The target is an EthD domain-containing protein from Hyphomicrobiales. Its binding site comprises two β-strands, with which the first strand of an 85-residue minibinder pairs, and the neighboring loops and helices.

Target sequence: MAARKFDADCYPTRHMPLIQERLGDACLRYEIDKGLACREPGSAPEFVAACHIYSPTLGTFQEAFGPHRAEIFADVANYTDIAPIVQISEIVGG

Starting binder sequence: GREFSITITFPNGENGSRMTRVETDNFIFIYYDENDKGEYVFFIVDRDGDFYVAYYNKETGSLILEGDDELYDEILEEIREILSR

The two are predicted to dock like this:
């Protein structure tokens, strides 16, 4: 059974600059994680990768991202065939 | 004020959803399996580099194209061809 591929070199160096350029001030910062494991050592991770984008308001993000979503999702397909799951959260602590 | 986080995750697993990329003479189509409403969402790039989003319901044969209705018939025809395979 072949593992799904994710280009962990090009996604942070090519895809994220596109997102940052399109989102502008709606992207305060971002982080990209490579999945290592679940709780048990050596176990397969739930996600092979995750990207975290931080934004000042929900409306600002949605207005900046919406017009570019087709371009952004088309670019994702250059690095992986894994369909991403997108979740928007309010940060309530930290 | 409060900040918002947007988390974009790529699930591990062969049985998870996959993005399919199809390039035709006129467009590049990016889509994945139908959503909870039985619709396919297509992200589309034309030859001029313009982008579109289309929602296609395979059961009804209906298409909703966001924005420019001038490409409606052409995109609908190509989506039907893509999904017939």
């Amino acid at each position: 059974m072949a593992a799904r591929k994710f280009d962990a070199d090009c996604y942070p160096t090519r895809h994220m600059p596109l997102i940052q350029e399109r989102l502008g001030d709606a992207c305060l910062r971002y982080e990209i994680d490579k999945g290592l494991a679940c709780r048990e050592p050596g176990s397969a991770p739930e996600f092979v990768a995750a990207c975290h984008i931080y934004s000042p308001t929900l409306g600002t993000f949605q207005e900046a991202f919406g017009p570019h979503r087709a371009e952004i999702f088309a670019d994702v397909a250059n690095y992986t065939d894994i369909a991403p799951i997108v979740q928007i959260s309010e940060i309530v602590g930290g | 004020g409060r900040e918002f986080s947007i988390t974009i995750t790529f699930p591990n697993g062969e049985n998870g959803s996959r993005m399919t990329r199809v390039e035709t003479d006129n467009f590049i189509f990016i889509y994945y399996d139908e959503n909870d409403k039985g619709e396919y969402v297509f992200f589309i790039v034309d030859r001029d580099g313009d982008f579109y989003v289309a929602y296609y319901n395979k059961e009804t044969g209906s298409l909703i194209l966001e924005g420019d209705d001038e490409l409606y018939d052409e995109i609908l025809e190509e989506i039907r061809e893509i999904l017939s395979r």

All structures here are predicted by computation, and all effects are calculated from their interfaces rather than measured. Each design is built on and compared with the reference, the best design so far, and its mutations are kept only where stated. Mutated residues belong to the binder, and the residues they contact belong to the target.

In the starting binder, Phe4 touches target Thr57, Leu58 and Glu90, Thr9 meets Phe47 and Ile85, and Met19 rests on Val76, Ala83 and Pro84. Introducing Phe4 to Met, Thr9 to Val and Met19 to Lys gives a decline in predicted binding. Met4 keeps the old contacts, Val9 loses a side-chain hydrogen bond, and Lys19 shifts to Ala77 and Asp81. The charged lysine may suit the nonpolar patch poorly, although its effect is not isolated.

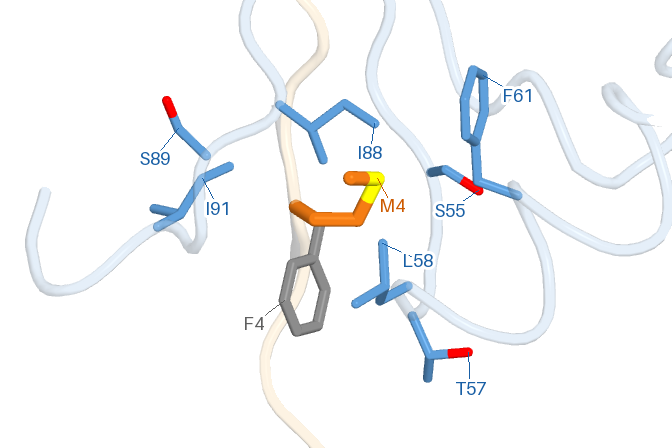
Phe4 to Met near target Thr57 and Leu58, with the old side chain gray, the new one orange and target residues blue. Only one of the repeated predictions is pictured each time, with dashes for its possible hydrogen bonds; the description keeps to bonds found in a majority of the models.

Consider Ile6 to Met and Phe51 to Ala, where Ile6 lies against target Ile53 and Phe61, and Phe51 against Ala70 and Glu71. Predicted affinity is neither raised nor lowered. Met6 leaves the Ile53 side chain but reaches Phe65, Val86 and Ile88, while Ala51 retains both partners. The mutations may each be tolerated or may offset one another.

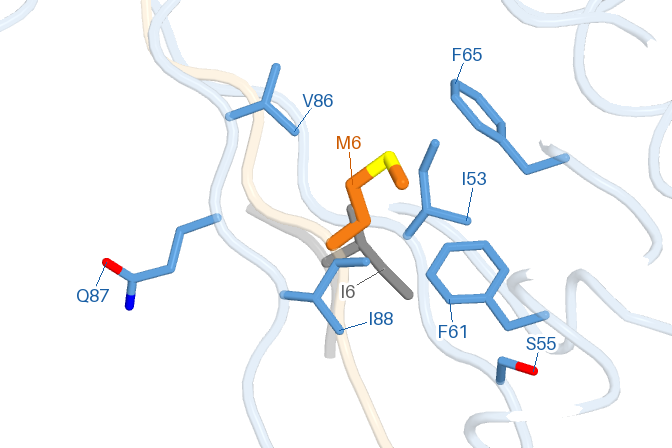
Ile6 to Met among target Ile53, Phe61, Phe65 and Ile88.

Modeled next are Glu3 to Asp and Ile30 to Pro. Glu3 touches target Leu28 and forms a salt bridge with Arg29, and Ile30 covers Ala74 and Ala77. The pair appears to impair predicted binding. The shorter Asp3 loses both side-chain interactions, and Pro30 loses Ala77. Either could be responsible, particularly as proline tends to disrupt strands.

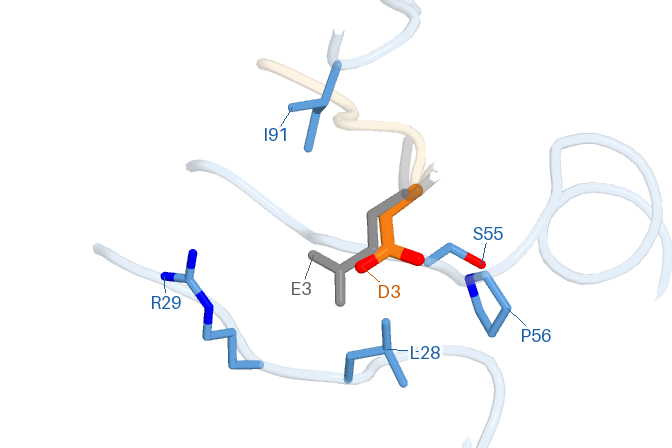
Glu3 to Asp beside target Leu28, Arg29 and Ile91.

Arg2 contacts target Glu90, and Tyr32 contacts Ala83. Introducing Arg2 to Ile and Tyr32 to Leu produces no real shift in computed binding. Both replacements keep the same partners, suggesting that these contacts need neither a charge nor a ring.

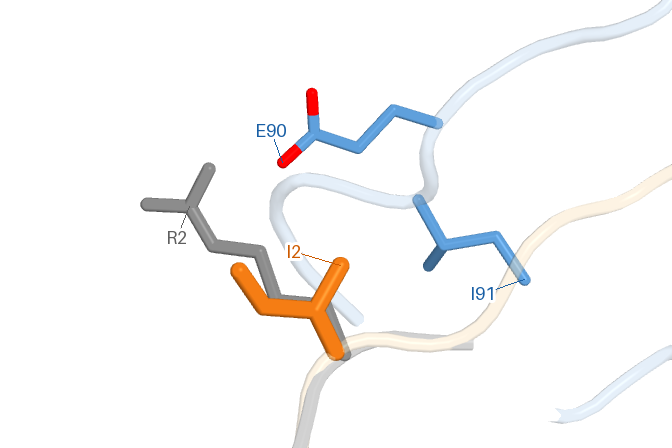
Arg2 to Ile beside target Glu90 and Ile91.

Consider Ile6 to Phe and Ile8 to Thr in the first strand, where Ile6 meets target Ile53 and Phe61, and Ile8 meets Cys51 and Val86. Modeled affinity stays level with the reference. Binder Phe6 spans Ser55, Leu58, Phe61 and Ile88, and Thr8 turns to Pro84. Both preserve their backbone pairing, which may explain the tolerance.

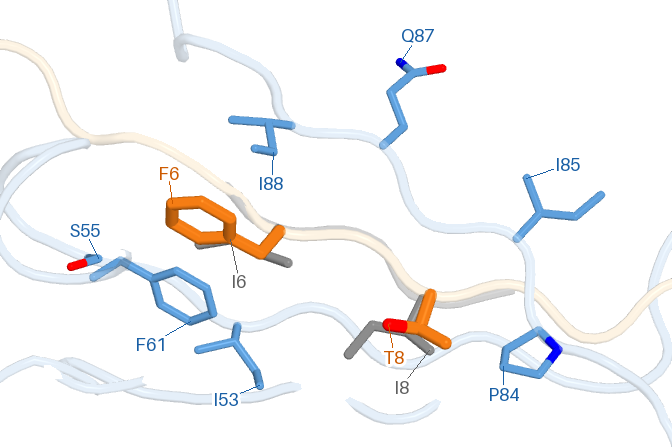
Ile6 to Phe and Ile8 to Thr, with target Phe61, Pro84 and Ile88.

Another design combines Arg2 to Gln, Glu3 to Lys and Phe10 to Gly. Arg2 touches target Glu90, Glu3 engages Leu28 and Arg29, and Phe10 fills a pocket lined by target Phe6, Tyr11, Ala49, Val76, Thr80, Ile82 and Pro84. Predicted binding is severely impaired, and the binder cannot be placed reliably enough to assign contacts. Emptying this largely hydrophobic pocket is the likeliest cause, though a lysine near Arg29 could contribute.

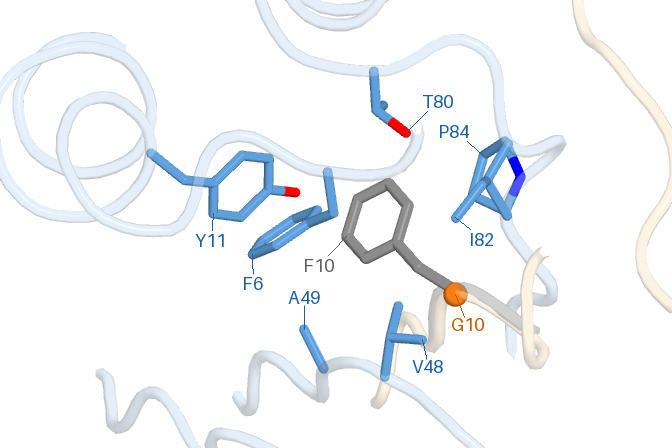
Phe10 to Gly among target Phe6, Tyr11, Ile82 and Pro84.

Phe4 lies on target Thr57, Leu58 and Glu90, Thr9 on Phe47, and Val53 on Arg69. Introducing Phe4 to Val, Thr9 to Gln and Val53 to Glu yields an improvement in predicted binding, and this design becomes the reference. Val4 trades Glu90 for packing with Ser55, Ile88 and Ser89, Gln9 keeps Phe47, and Glu53 forms a salt bridge with Arg69. Binder Glu3 also gains a backbone hydrogen bond to Pro56. The strand-favoring valine and the new charge pair may both help.

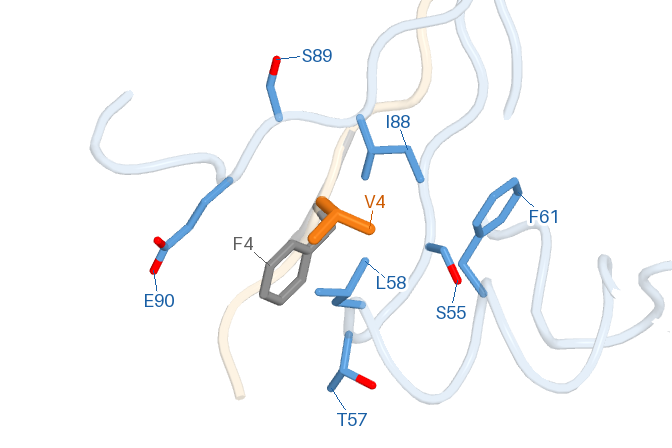
Phe4 to Val among target Ser55, Leu58, Ile88 and Ser89.

Consider Gln9 to Tyr and Tyr52 to Lys, where Gln9 rests on target Phe47 and Tyr52 only grazes Ala70. Expected affinity is essentially unchanged. Tyr9 adds packing against Ile85, and Lys52 remains peripheral. Position 9 probably contributes mainly through its backbone.

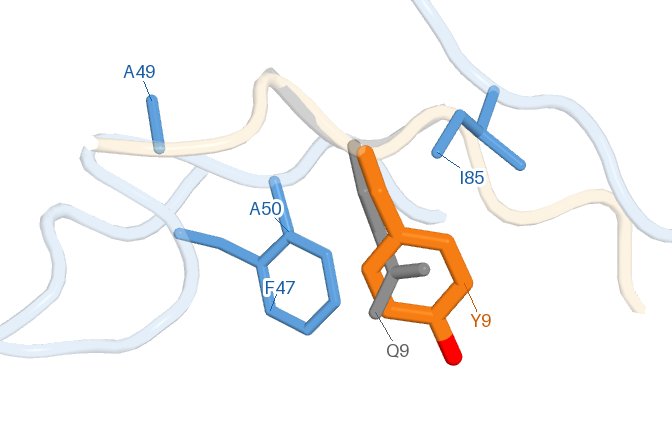
Gln9 to Tyr beside target Phe47 and Ile85.

Modeled here are Glu3 to Arg, Met19 to Leu and Phe43 to Tyr. Glu3 engages target Leu28, Arg29 and Ile91, Met19 covers the patch around Val76 and Ala83, and Phe43 meets Ala70 and Phe73. Predicted binding appears unaffected. Arg3 loses the salt bridge but holds Leu28 and Ile91, Leu19 covers much of the patch, and Tyr43 keeps both partners. Reach may therefore matter more than charge at position 3.

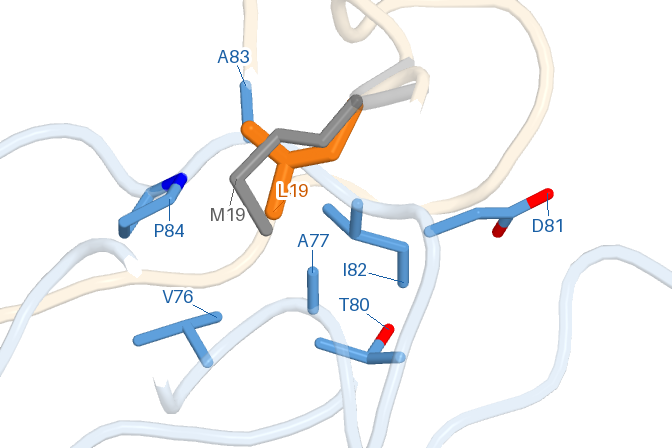
Met19 to Leu against target Val76, Asp81, Ile82 and Ala83.

Glu3 reaches target Leu28 and Arg29, Phe51 touches Ala70 and Glu71, and Glu53 pairs with Arg69. Introducing Glu3 to Asp, Phe51 to Trp and Glu53 to Trp brings a decline in computed binding. Asp3 retains only a backbone bond to Ile91, Trp51 loses Glu71, and Trp53 leaves Arg69 for Phe73. The added aromatic bulk apparently does not compensate for the lost interactions.

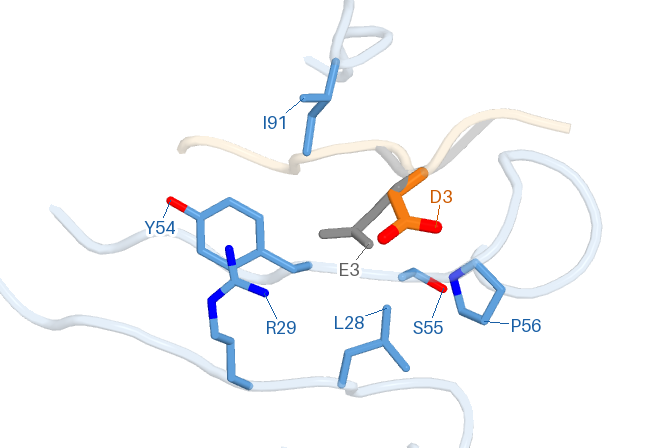
Glu3 to Asp near target Leu28, Arg29, Pro56 and Ile91.

Consider Glu3 to Gln, beside target Leu28 and Arg29, with Met19 to Phe, on the Val76 patch. Relative to the reference, predicted affinity is neither raised nor lowered. Gln3 still reaches Leu28 without a salt bridge, and Phe19 reproduces the contacts of methionine. This is consistent with a preference for length at position 3 and hydrophobicity at position 19.

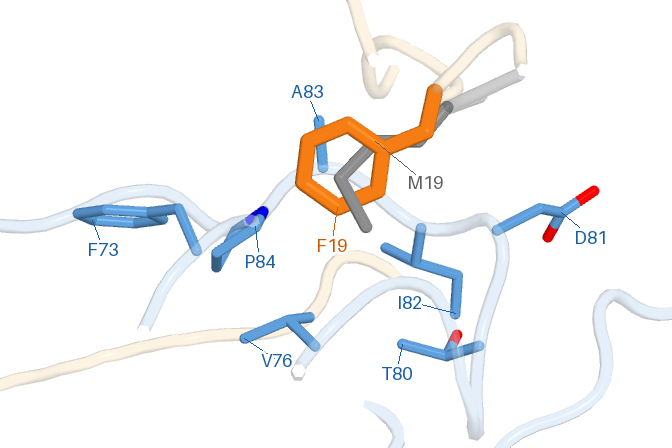
Met19 to Phe against target Val76, Ile82, Ala83 and Pro84.

The next design pairs Val4 to Ala with Phe43 to Arg. Val4 nestles among target Ser55, Thr57, Leu58, Ile88 and Ser89, and Phe43 lies on Ala70 and Phe73. The mutations appear to weaken modeled binding. The Ala4 side chain reaches only Leu58, and Arg43 keeps its partners but brings positive charge close to Arg69. Reduced packing and repulsion are both plausible causes.

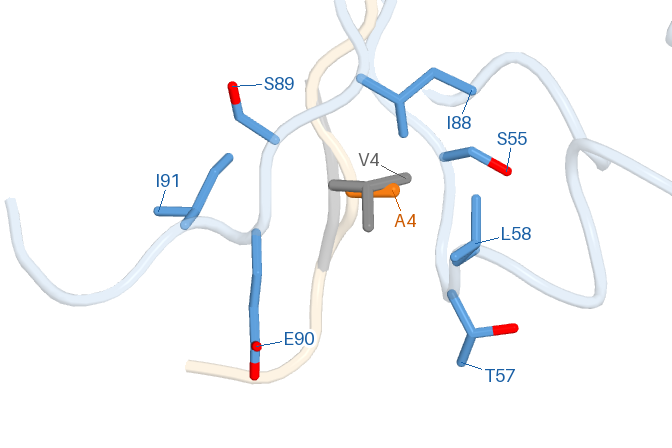
Val4 to Ala among target Ser55, Thr57, Leu58 and Ile88.

Glu3 contacts target Leu28, Arg29, Pro56 and Ile91, while Met19 occupies the Val76 patch. Introducing Glu3 to Asp and Met19 to Trp leads to a drop in predicted binding. Asp3 again keeps only its backbone bond to Ile91, and Trp19 gains Phe73 but loses packing with Asp81 and Ile82. Asp3 recurs in designs that fare worse, which casts suspicion on it without clearing the tryptophan.

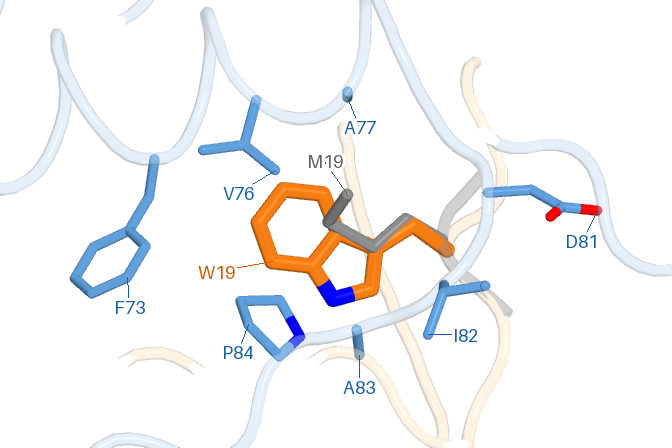
Met19 to Trp against target Phe73, Val76, Ala77 and Ala83.

Consider Glu3 to Asn, Val4 to Phe and Glu53 to Lys, at positions that touch target Leu28, Leu58 and Arg69, respectively. Computed affinity is lowered. Asn3 loses the same contacts as aspartate, Phe4 returns to its starting partners, and Lys53 makes no stable contact with the target. The short side chain at position 3, the altered packing and the lost charge pair may all contribute.

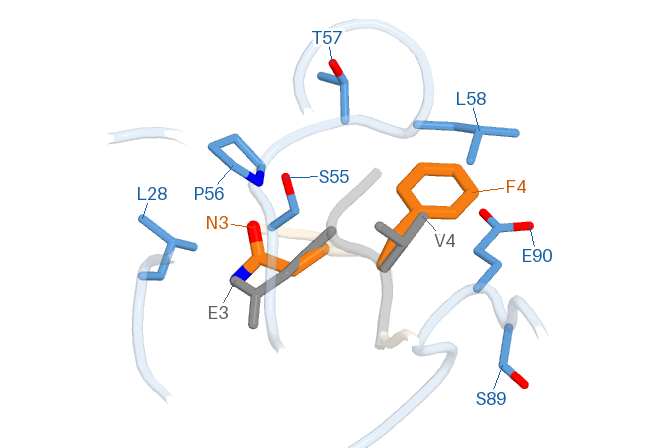
Val4 to Phe and Glu3 to Asn, with target Leu28, Thr57, Leu58 and Glu90.

Modeled in this case are Ile6 to Met and Met19 to Leu. Ile6 touches target Ile53, Phe61 and Ile88, and Met19 covers Val76, Ala77 and Asp81 through Pro84. The pair appears to enhance predicted binding and is carried into the reference. Met6 exchanges packing against Ile53 for Phe65 and Val86, while Leu19 holds Val76, Ala77, Asp81 and Ala83. Flexible methionine may fit its hydrophobic surroundings better. However, each mutation has appeared in a neutral design, and the contacts do not explain why this combination differs.

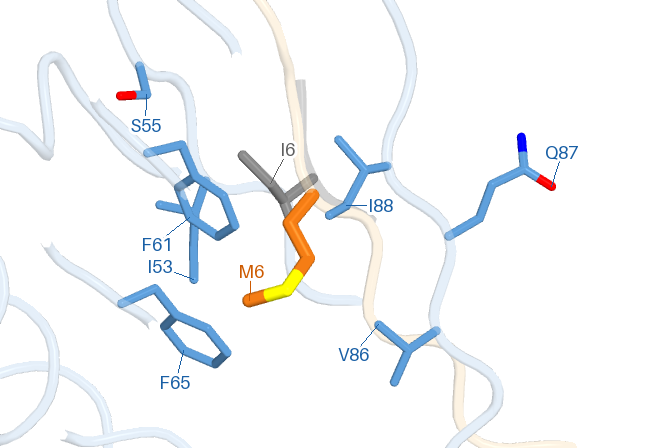
Ile6 to Met among target Phe61, Phe65, Val86 and Ile88.

The Gly16 backbone hydrogen-bonds to target Arg4, and Tyr55 now only brushes Arg69. Introducing Gly16 to Gln and Tyr55 to Lys gives a decline in modeled binding. Gln16 preserves the bond, and Lys55 has no persistent partner. The contacts offer little explanation, though the loop may need the flexibility of glycine, or Arg69 may disfavor a nearby lysine.

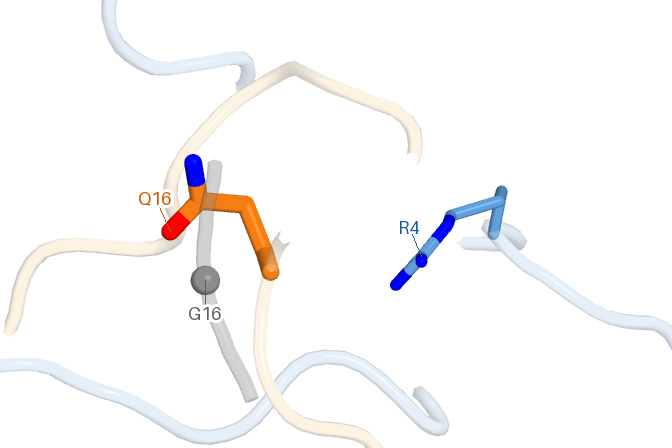
Gly16 to Gln beside target Arg4.

Consider Arg18 to Asp and Phe43 to Lys, where Arg18 forms a salt bridge with target Asp81 and Phe43 covers Ala70, Phe73 and Ala74. Predicted affinity is sharply lowered. Asp18 pairs with Arg4 instead, Lys43 keeps only Phe73 and sits near Arg69, and binder Glu53 loses its packing against that arginine. Repulsion and poorer coverage of the helix probably contribute, as may the loss of Asp81.

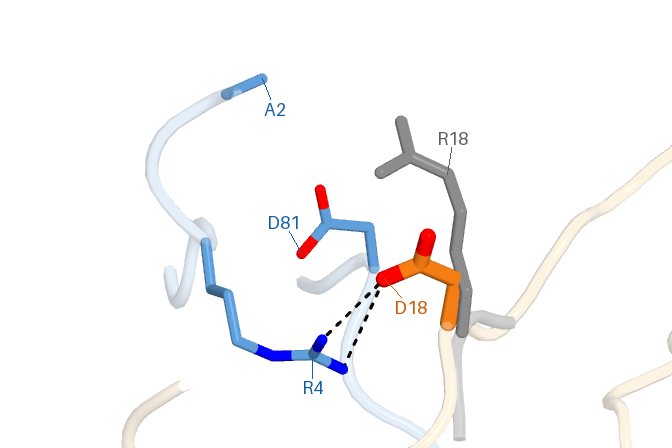
Arg18 to Asp near target Arg4 and Asp81.

Modeled together are Asn12 to Lys and Ile30 to Val. Asn12 hydrogen-bonds to the backbone of target Pro45 and Glu46 and touches Val48, while Ile30 lies on Ala74 and Ala77. The mutations appear to strengthen predicted binding, and the design becomes the reference. Lys12 lies along Pro45 and Glu46 and forms a salt bridge with the latter, binder Asn15 gains a hydrogen bond to Glu46, and Val30 keeps both alanines. Closer engagement of this acidic loop residue is a plausible reason, although neither mutation is tested alone.

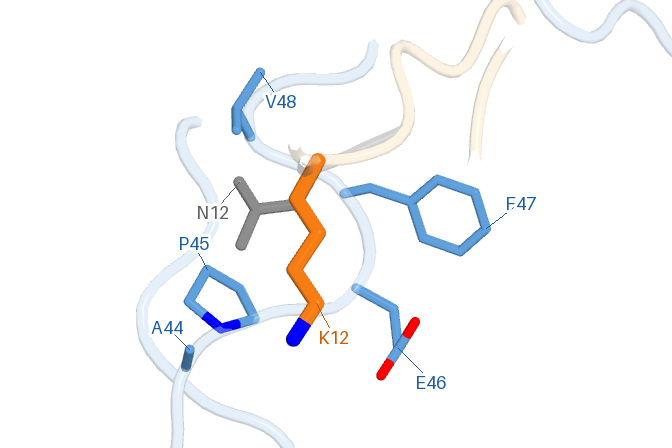
Asn12 to Lys beside target Pro45, Glu46 and Val48.

This design is the best overall and is predicted to bind far better than the starting binder. It carries Phe4 to Val, Ile6 to Met, Thr9 to Gln, Asn12 to Lys, Met19 to Leu, Ile30 to Val and Val53 to Glu, and its interface is modeled with confidence.

Final binder sequence: GREVSMTIQFPKGENGSRLTRVETDNFIFVYYDENDKGEYVFFIVDRDGDFYEAYYNKETGSLILEGDDELYDEILEEIREILSR

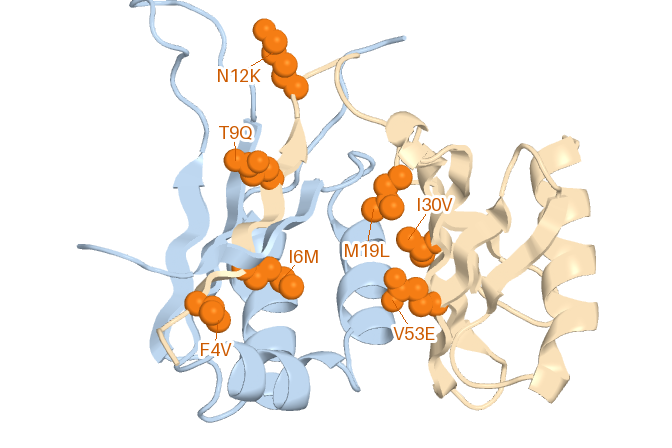
The final complex, with the target pale blue, the binder pale orange and side chains that differ from the start as orange spheres.

The predictions favor a binder whose first strand pairs through its backbone with target Val48 through Ser55 on one side and Ile85 through Ile91 on the other. Because mutations come in groups, individual side-chain preferences remain inferences. Along this stretch of the binder, they point to a side chain at position 3 long enough to reach target Leu28, valine at 4, a hydrophobic residue such as methionine at 6, and phenylalanine filling the pocket at 10. Nonpolar residues at 19, 30 and 43 cover the target surface from Ala70 to Ala83, while binder Lys12, Arg18 and Glu53 complement target Glu46, Asp81 and Arg69. Positions 2, 9 and 32 appear more permissive. The predictions disfavor designs that shorten position 3 to Asp or Asn, reduce 4 to Ala, empty the pocket at 10, put lysine at 19 or proline at 30, or place positive charge at 43, 53 or 55, near target Arg69.